Researcher: The target is a bacterial HEAT repeat domain-containing protein: MNPELKNLIDSFDSLDPKGQIRLLRALEELDAIEAYDQVRHWFLKTKDEKVKDEALKTLKSFDRKLQKVERQEARYSAKIARPIDNIDPFKSPYGSGRMQ

The starting minibinder is: SDEEKREKYIEGIYSVLKFLLSRNGLADAFSDEELRELPKRIAKIFEDDDDDSDPRLVLSIAKAILSRRLGVDFSQEDRDEAAEIFAEVMSRQ

The two are predicted to dock like this:
Amino acid sequence: MNPELKNLIDSFDSLDPKGQIRLLRALEELDAIEAYDQVRHWFLKTKDEKVKDEALKTLKSFDRKLQKVERQEARYSAKIARPIDNIDPFKSPYGSGRMQ
Amino acid sequence: SDEEKREKYIEGIYSVLKFLLSRNGLADAFSDEELRELPKRIAKIFEDDDDDSDPRLVLSIAKAILSRRLGVDFSQEDRDEAAEIFAEVMSRQ
């Protein structure tokens, strides 16, 4: 784990709720998915509703990023097995700008 | 005002970024536009803050983001000088 990130994470319990919210926002900006279990721990333990809400936002952001990684890996595996097909048969026949 | 506070944070983070890039031989790592945008993104973390923000927490968050983006671990000497640079900017009128 990055030493600056570790130092920041270790400071969470010494911060007031406003500082804890800022730390959680920083983890989201960093895309610090390696902190997932730590953020989940804070989410479950915190008694401050605003901190709890922010921790949930951070976890949801991490979940979205994990889903993107899984999709990219699945497409890479399919690419090795067969060429990627970019054609979307459900594409609207009108005004979306992707008609060709 | 909140706008003036955000501008100070942006300036402080920019000054720290320029220092850390120079110290780590990364002066060419970002374009001029990237150098202006990264401090703004970091400062946005504090956008909804009242006046109770601790400048030391701001610096700690900025260092973590910069260390990750630059791919370097800062020496204690660089951390100490970055703190002095940030404190100087934050003390300005």
């Amino acid at each position: 784990m990055n030493p600056e990130l570790k130092n920041l994470i270790d400071s969470f319990d010494s911060l007031d709720p406003k500082g804890q919210i800022r730390l959680l926002r920083a983890l989201e900006e960093l895309d610090a998915i390696e902190a997932y279990d730590q953020v989940r721990h804070w989410f479950l333990k915190t008694k401050d509703e605003k901190v709890k809400d922010e921790a949930l936002k951070t976890l949801k952001s991490f979940d979205r990023k994990l889903q993107k990684v899984e999709r990219q890996e699945a497409r890479y595996s399919a690419k090795i097995a067969r060429p990627i097909d970019n054609i979307d048969p459900f594409k609207s026949p009108y005004g979306s700008g992707r008609m060709q | 005002s909140d706008e003036e506070k955000r501008e100070k944070y942006i300036e402080g983070i920019y000054s720290v970024l320029k220092f850390l890039l120079s110290r780590n031989g990364l002066a060419d790592a970002f374009s001029d536009e990237e150098l202006r945008e990264l401090p703004k993104r970091i400062a946005k973390i504090f956008e909804d803050d009242d006046d109770d923000s601790d400048p030391r927490l701001v610096l700690s968050i900025a260092k973590a983001i910069l260390s990750r983006r630059l791919g370097v671990d800062f020496s204690q000497e660089d951390r100490d000088e970055a703190a002095e640079i940030f404190a100087e900017v934050m003390s300005r009128q």

Modeller: All structures and binding outcomes here are computed predictions, not measurements.

Researcher: The first candidate carries Phe46Met and Lys63Tyr. Binder Phe46, in helix 2, rests against target Arg22, while Lys63, in helix 3, grazes target Glu4. Should it bind worse than the start?

Modeller: No, it is predicted to bind far better and becomes the incumbent, the design we build on. Met46 keeps the contact with target Arg22 and adds a backbone hydrogen bond, while Tyr63 lies against target Glu4. Either closer fit could explain the gain.

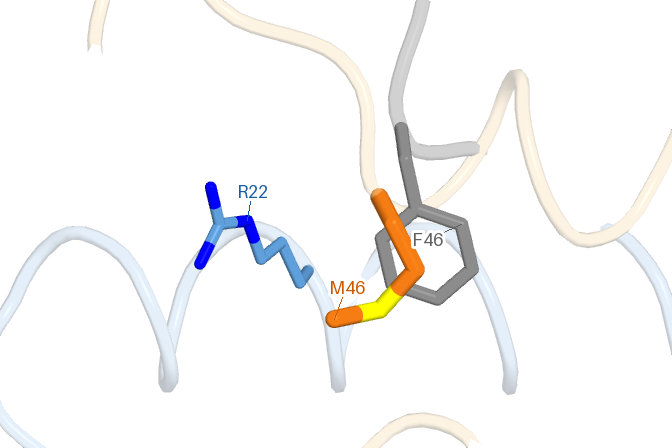
Phe46Met beside target Arg22, with the old side chain gray, the new one orange and the target blue. Each close-up shows one of several predicted models, with close polar atoms joined by dashes; the text counts only contacts that most of the models share.

Researcher: In helix 3, binder Ala64 touches target Glu4, and Ile65 touches target Leu30. Are Ala64Glu and Ile65Leu predicted to strengthen or weaken binding?

Modeller: Predicted to weaken it greatly. Leu65 still meets target Leu30, but Glu64 reaches target Met1, Leu5 and Leu30 and hydrogen-bonds to Asn2, and the binder shifts. A carboxylate may sit poorly among those leucines.

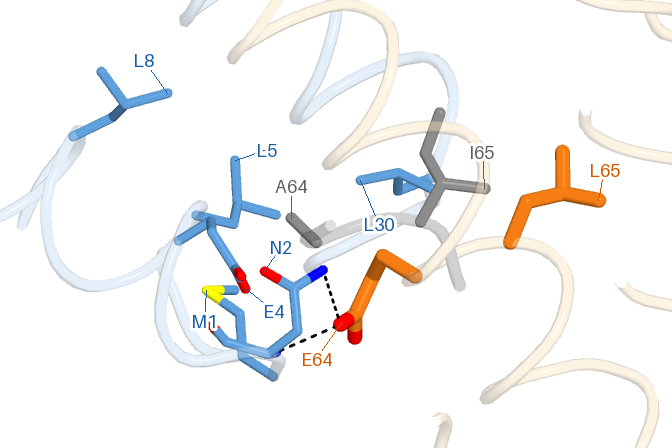
Ala64Glu and Ile65Leu near target Met1, Asn2, Leu5 and Leu30.

Researcher: Binder Ile45, in helix 2, lies across target Arg22, Arg25, Ala26 and Glu29. Ser67, in helix 3, hydrogen-bonds to target Asn2 and touches Glu4. Does Ile45Ala with Ser67Gly weaken the interaction?

Modeller: Yes, the predicted interaction is much weaker. No reliable bound arrangement emerges, so contacts cannot explain the loss.

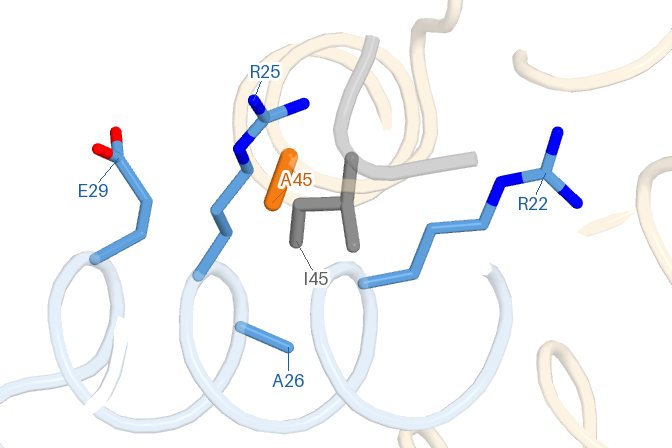
Ile45Ala near target Arg22, Arg25, Ala26 and Glu29.

Researcher: Should Arg41Glu, Ile45Leu, Ala64Phe and Ser67Asn bind worse than the incumbent? Binder Arg41, in helix 2, salt-bridges target Glu29, which Ile45 also touches; Ala64 and Ser67 meet target Glu4.

Modeller: Yes, far worse in the prediction, with no dependable placement. Repulsion from target Glu29 or crowding at binder position 64 is plausible, but neither is isolated.

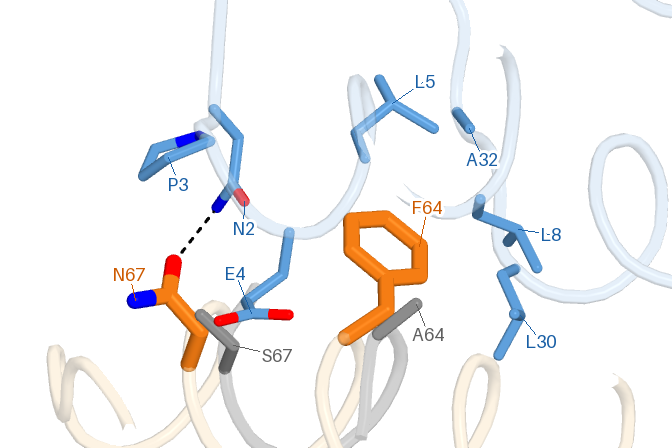
Ala64Phe and Ser67Asn near target Asn2, Glu4, Leu5 and Leu30.

Researcher: Would Ile45Thr with Asp50Glu strengthen or weaken binding? Binder Ile45 has a backbone hydrogen bond to target Arg25 besides its packing, and loop residue Asp50 pairs with target Lys18.

Modeller: It is expected to weaken it sharply. Thr45 still touches target Arg25, Ala26 and Glu29 but loses Arg22 and that hydrogen bond. Glu50 finds no steady partner. Losses at either position could be responsible.

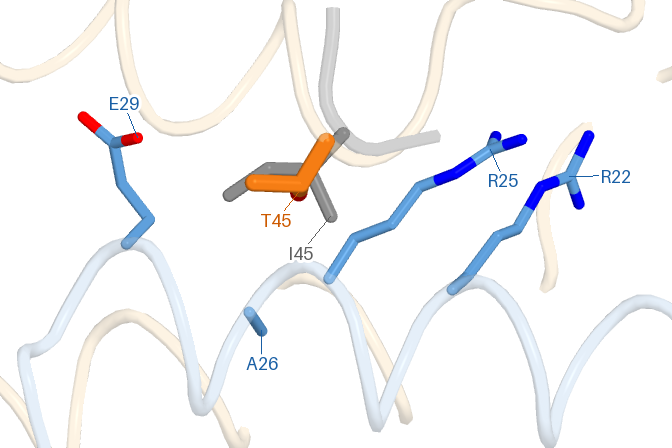
Ile45Thr near target Arg22, Arg25, Ala26 and Glu29.

Researcher: Do Ile45Phe, Glu47Lys and Tyr63Phe weaken the interaction? In helix 2, binder Ile45 presses on target Arg25 and its neighbours, while Glu47 only brushes that arginine. Tyr63 meets target Glu4.

Modeller: Yes, modelled binding falls steeply, and the complex is too uncertain to read. A ring may be too bulky at position 45, though the other edits could contribute.

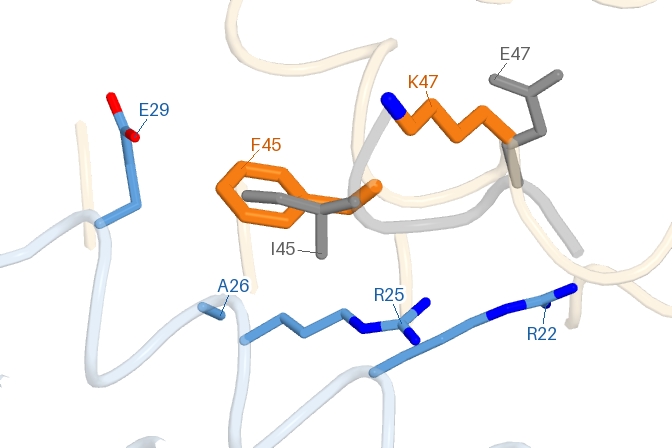
Ile45Phe and Glu47Lys near target Arg22, Arg25, Ala26 and Glu29.

Researcher: Binder Leu57, in helix 3, contacts target Leu15, Gly19 and Arg22. Ser67, loop residue Phe74 and helix 4's Arg79 all engage target Glu4. Should Leu57Ile, Ser67Thr, Phe74Tyr and Arg79Lys bind worse?

Modeller: Yes, predicted binding is far worse, without a trustworthy pose. The edits look conservative, but isoleucine and threonine branch close to the backbone, which might disturb helix 3.

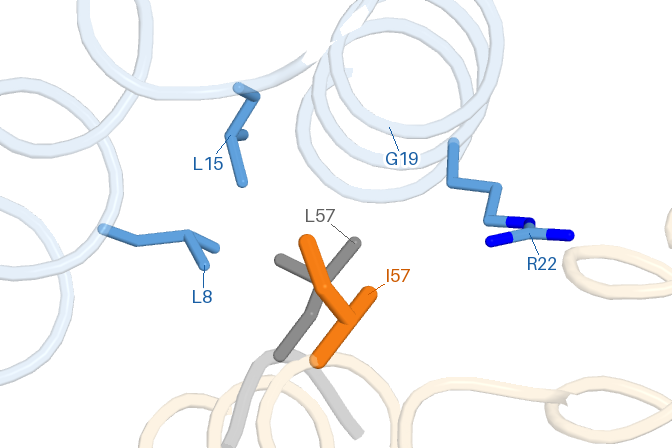
Leu57Ile near target Leu8, Leu15, Gly19 and Arg22.

Researcher: Which way do Tyr63Val and Ser67Asn move binding? Both old residues touch target Glu4, and the serine hydrogen-bonds to target Asn2.

Modeller: They are predicted to weaken it. Both replacements still touch target Glu4, and Asn67 hydrogen-bonds to target Asn2, but the backbone bond disappears. That loss, or valine's smaller surface, may matter.

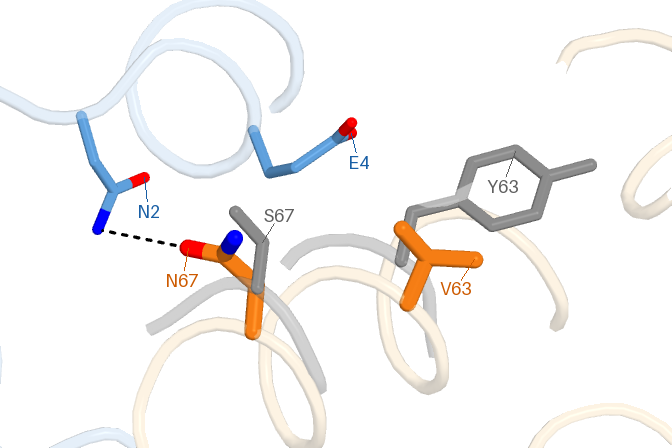
Ser67Asn and Tyr63Val near target Asn2 and Glu4.

Researcher: Binder Met46 holds target Arg22, and Ala64 sits against target Glu4. Does Met46Gln with Ala64Leu weaken the interaction?

Modeller: Yes, by a large predicted margin. Gln46 hardly reaches target Arg22. Leu64 adds contacts with target Leu5 and Leu30, but binder Leu57, Ile61 and Tyr63 each lose a contact, suggesting that the extra bulk unseats helix 3.

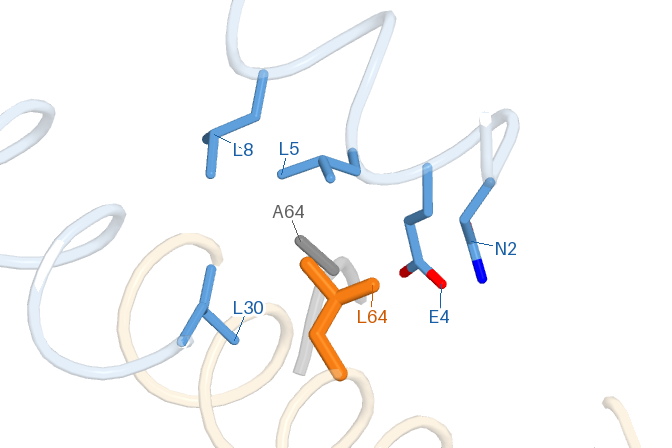
Ala64Leu near target Glu4, Leu5, Leu8 and Leu30.

Researcher: Should a candidate with Met46Asp and Arg79Ile bind worse? The methionine lies along target Arg22, and the arginine salt-bridges target Glu4.

Modeller: Yes, it is computed to be far worse, with no credible bound structure. Isoleucine cannot form that salt bridge, and aspartate, despite complementing the charge of target Arg22, may not replace methionine's packing.

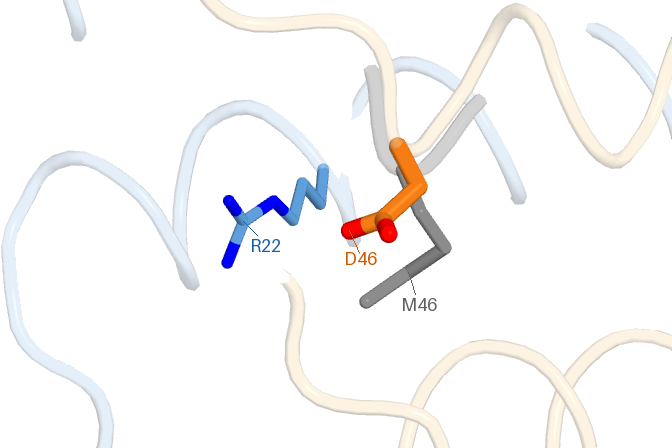
Met46Asp beside target Arg22.

Researcher: Do Ser67Glu and Arg79Met strengthen or weaken binding? Binder Ser67 bonds to target Asn2, and Arg79 pairs with target Glu4.

Modeller: The prediction is weaker binding. Glu67 touches target Asn2 and hydrogen-bonds to the backbone of target Glu4, but brings like charges together. Met79 touches that glutamate without offsetting its charge, so the patch probably becomes too acidic.

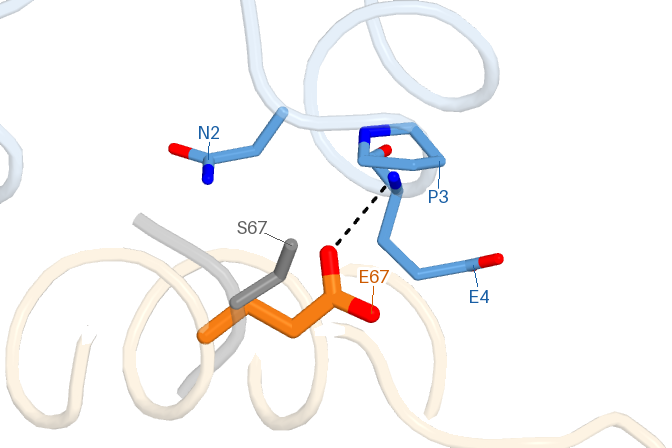
Ser67Glu near target Asn2, Pro3 and Glu4.

Researcher: Do Ile45Ala, Glu47Lys and Ile65Met weaken the interaction? Binder Ile45 spans target Arg22 to Glu29, Glu47 skims target Arg25, and Ile65 meets target Leu30.

Modeller: No, the modelled interaction tightens, and this becomes the incumbent. Ala45 fits against target Arg25 and Ala26, Lys47 touches that arginine despite their like charges, and Met65 keeps target Leu30. Binder Lys44 gains a salt bridge to target Glu29, which may help. Ile45Ala and Glu47Lys each appear in earlier losing candidates, so the accompanying edits seem to matter.

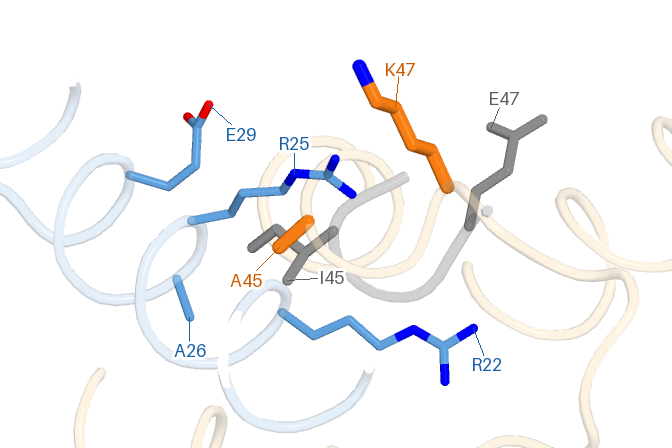
Ile45Ala and Glu47Lys near target Arg22, Arg25, Ala26 and Glu29.

Researcher: Should Arg41Lys, Ala45Thr and Arg79Met bind worse than this incumbent? Binder Arg41 holds target Glu29 by side chain and backbone, Ala45 meets target Arg25 and Ala26, and Arg79 pairs with target Glu4.

Modeller: Yes, much worse, as predicted. Thr45 keeps alanine's partners, but Lys41 merely rests on target Glu29, and Met79 scarcely reaches target Glu4. The lost charge pair at 79 or threonine's branching could be the cost.

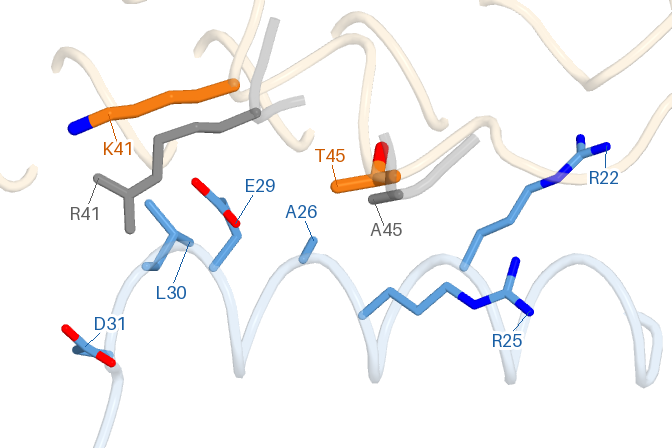
Ala45Thr and Arg41Lys near target Arg25, Ala26 and Glu29.

Researcher: Does Glu4Gln with Arg41Lys strengthen or weaken binding? The binder's own Glu4, in helix 1, has no lasting target contact, while Arg41 grips target Glu29.

Modeller: It is predicted to strengthen it, so both edits carry forward. Gln4 also lacks a steady partner, and Lys41 only grazes target Glu29. The contacts do not explain the gain, though the salt bridge from position 41 appears dispensable here.

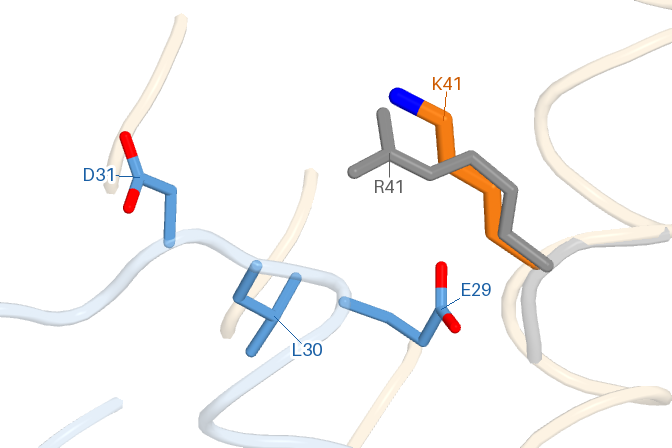
Arg41Lys near target Glu29, Leu30 and Asp31.

Researcher: Binder loop residue Asp48 salt-bridges target Arg25 and makes a backbone hydrogen bond to Arg22. Leu57 touches target Gly19 and Arg22. Do Asp48Glu and Leu57Ile weaken the interaction?

Modeller: Yes, severely in the prediction. Glu48 keeps the salt bridge but trades the hydrogen bond for packing. Ile57 leaves leucine's partners for target Leu23. Both candidates containing Leu57Ile fare badly, hinting that shape matters there, although neither isolates it.

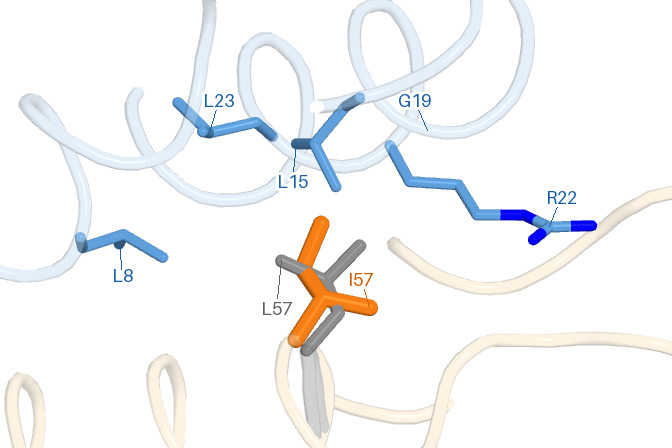
Leu57Ile near target Gly19, Arg22 and Leu23.

Researcher: Should Asp49Glu, Tyr63Lys, Met65Ser and Arg68Gln bind worse? Binder loop residue Asp49 brushes target Arg22, Tyr63 meets target Glu4, and Met65 meets target Leu30. Arg68, in helix 3, touches target Asn2, Leu5 and Ala32, bonds to the Leu30 and Asp31 backbone, and salt-bridges Glu34.

Modeller: Yes, expected binding is far worse. Glu49 gains a salt bridge to target Arg25, but the other replacements make only glancing contact. Helix 3 probably loses more than the loop gains.

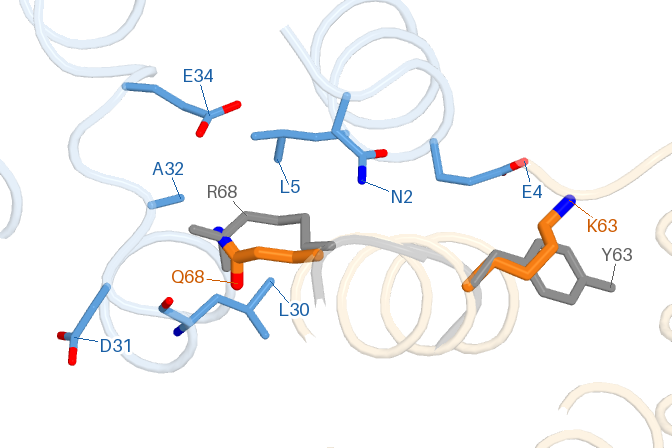
Arg68Gln and Tyr63Lys near target Asn2, Glu4, Leu30 and Glu34.

Researcher: Would Tyr9Ile, Ser67Gly, Arg68Lys and Arg79Lys strengthen or weaken binding? Binder Tyr9, in helix 1, has no steady target contact. Ser67 bonds to target Asn2, and the arginines pair with target Glu34 and Glu4, respectively.

Modeller: They are predicted to strengthen it, giving a new incumbent. Both lysines preserve the salt bridges, Gly67 keeps the backbone bond to target Asn2, and Ile9 has no regular target partner. Binder Val72 gains a backbone bond to target Asn2, and Ala64 moves from target Glu4 to Leu5. Smaller side chains may let this region settle, but no single edit can take credit.

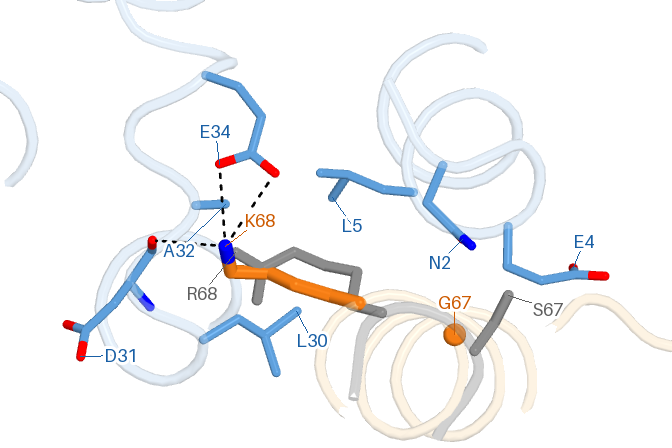
Arg68Lys and Ser67Gly near target Asn2, Asp31, Ala32 and Glu34.

Researcher: Which design is best overall?

Modeller: That candidate, which has a confidently modelled interface and is predicted to bind far better than the start: SDEQKREKIIEGIYSVLKFLLSRNGLADAFSDEELRELPKKIAKAMKDDDDDSDPRLVLSIAYAMLGKRLGVDFSQEDKDEAAEIFAEVMSRQ

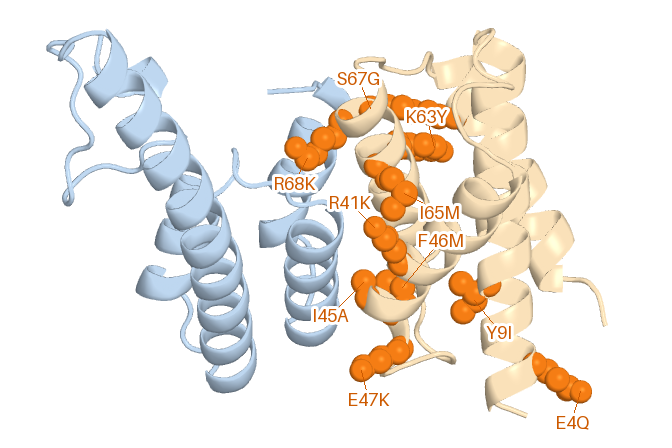
The final complex, with the target pale blue, the binder pale orange and side chains that differ from the start as orange spheres.

Researcher: What does this target want from a binder?

Modeller: The predictions favor a nonpolar centre with complementary charges around it. Binder Leu57, Ile61, Ala64 and Met65 cover the target's Leu5, Leu8, Leu15 and Leu30. Methionine at 46 lies along target Arg22, a small alanine at 45 fits against target Arg25 and Ala26, and aromatic Tyr63 and Phe74 meet target Glu4.

At the rim, they favor positive side chains at binder positions 44, 68 and 79, facing target Glu29, Glu34 and Glu4, and aspartates at 48 and 49, facing target Arg25 and Arg22. Serine or glycine at 67 preserves the backbone bond to target Asn2.

Because the edits come in groups, the warnings are inferences: the predictions disfavor bulk at 64, isoleucine at 57, threonine or a ring at 45, polar replacements at 46 or 65, anything larger than serine at 67, and losing the positive charge at 68 or 79.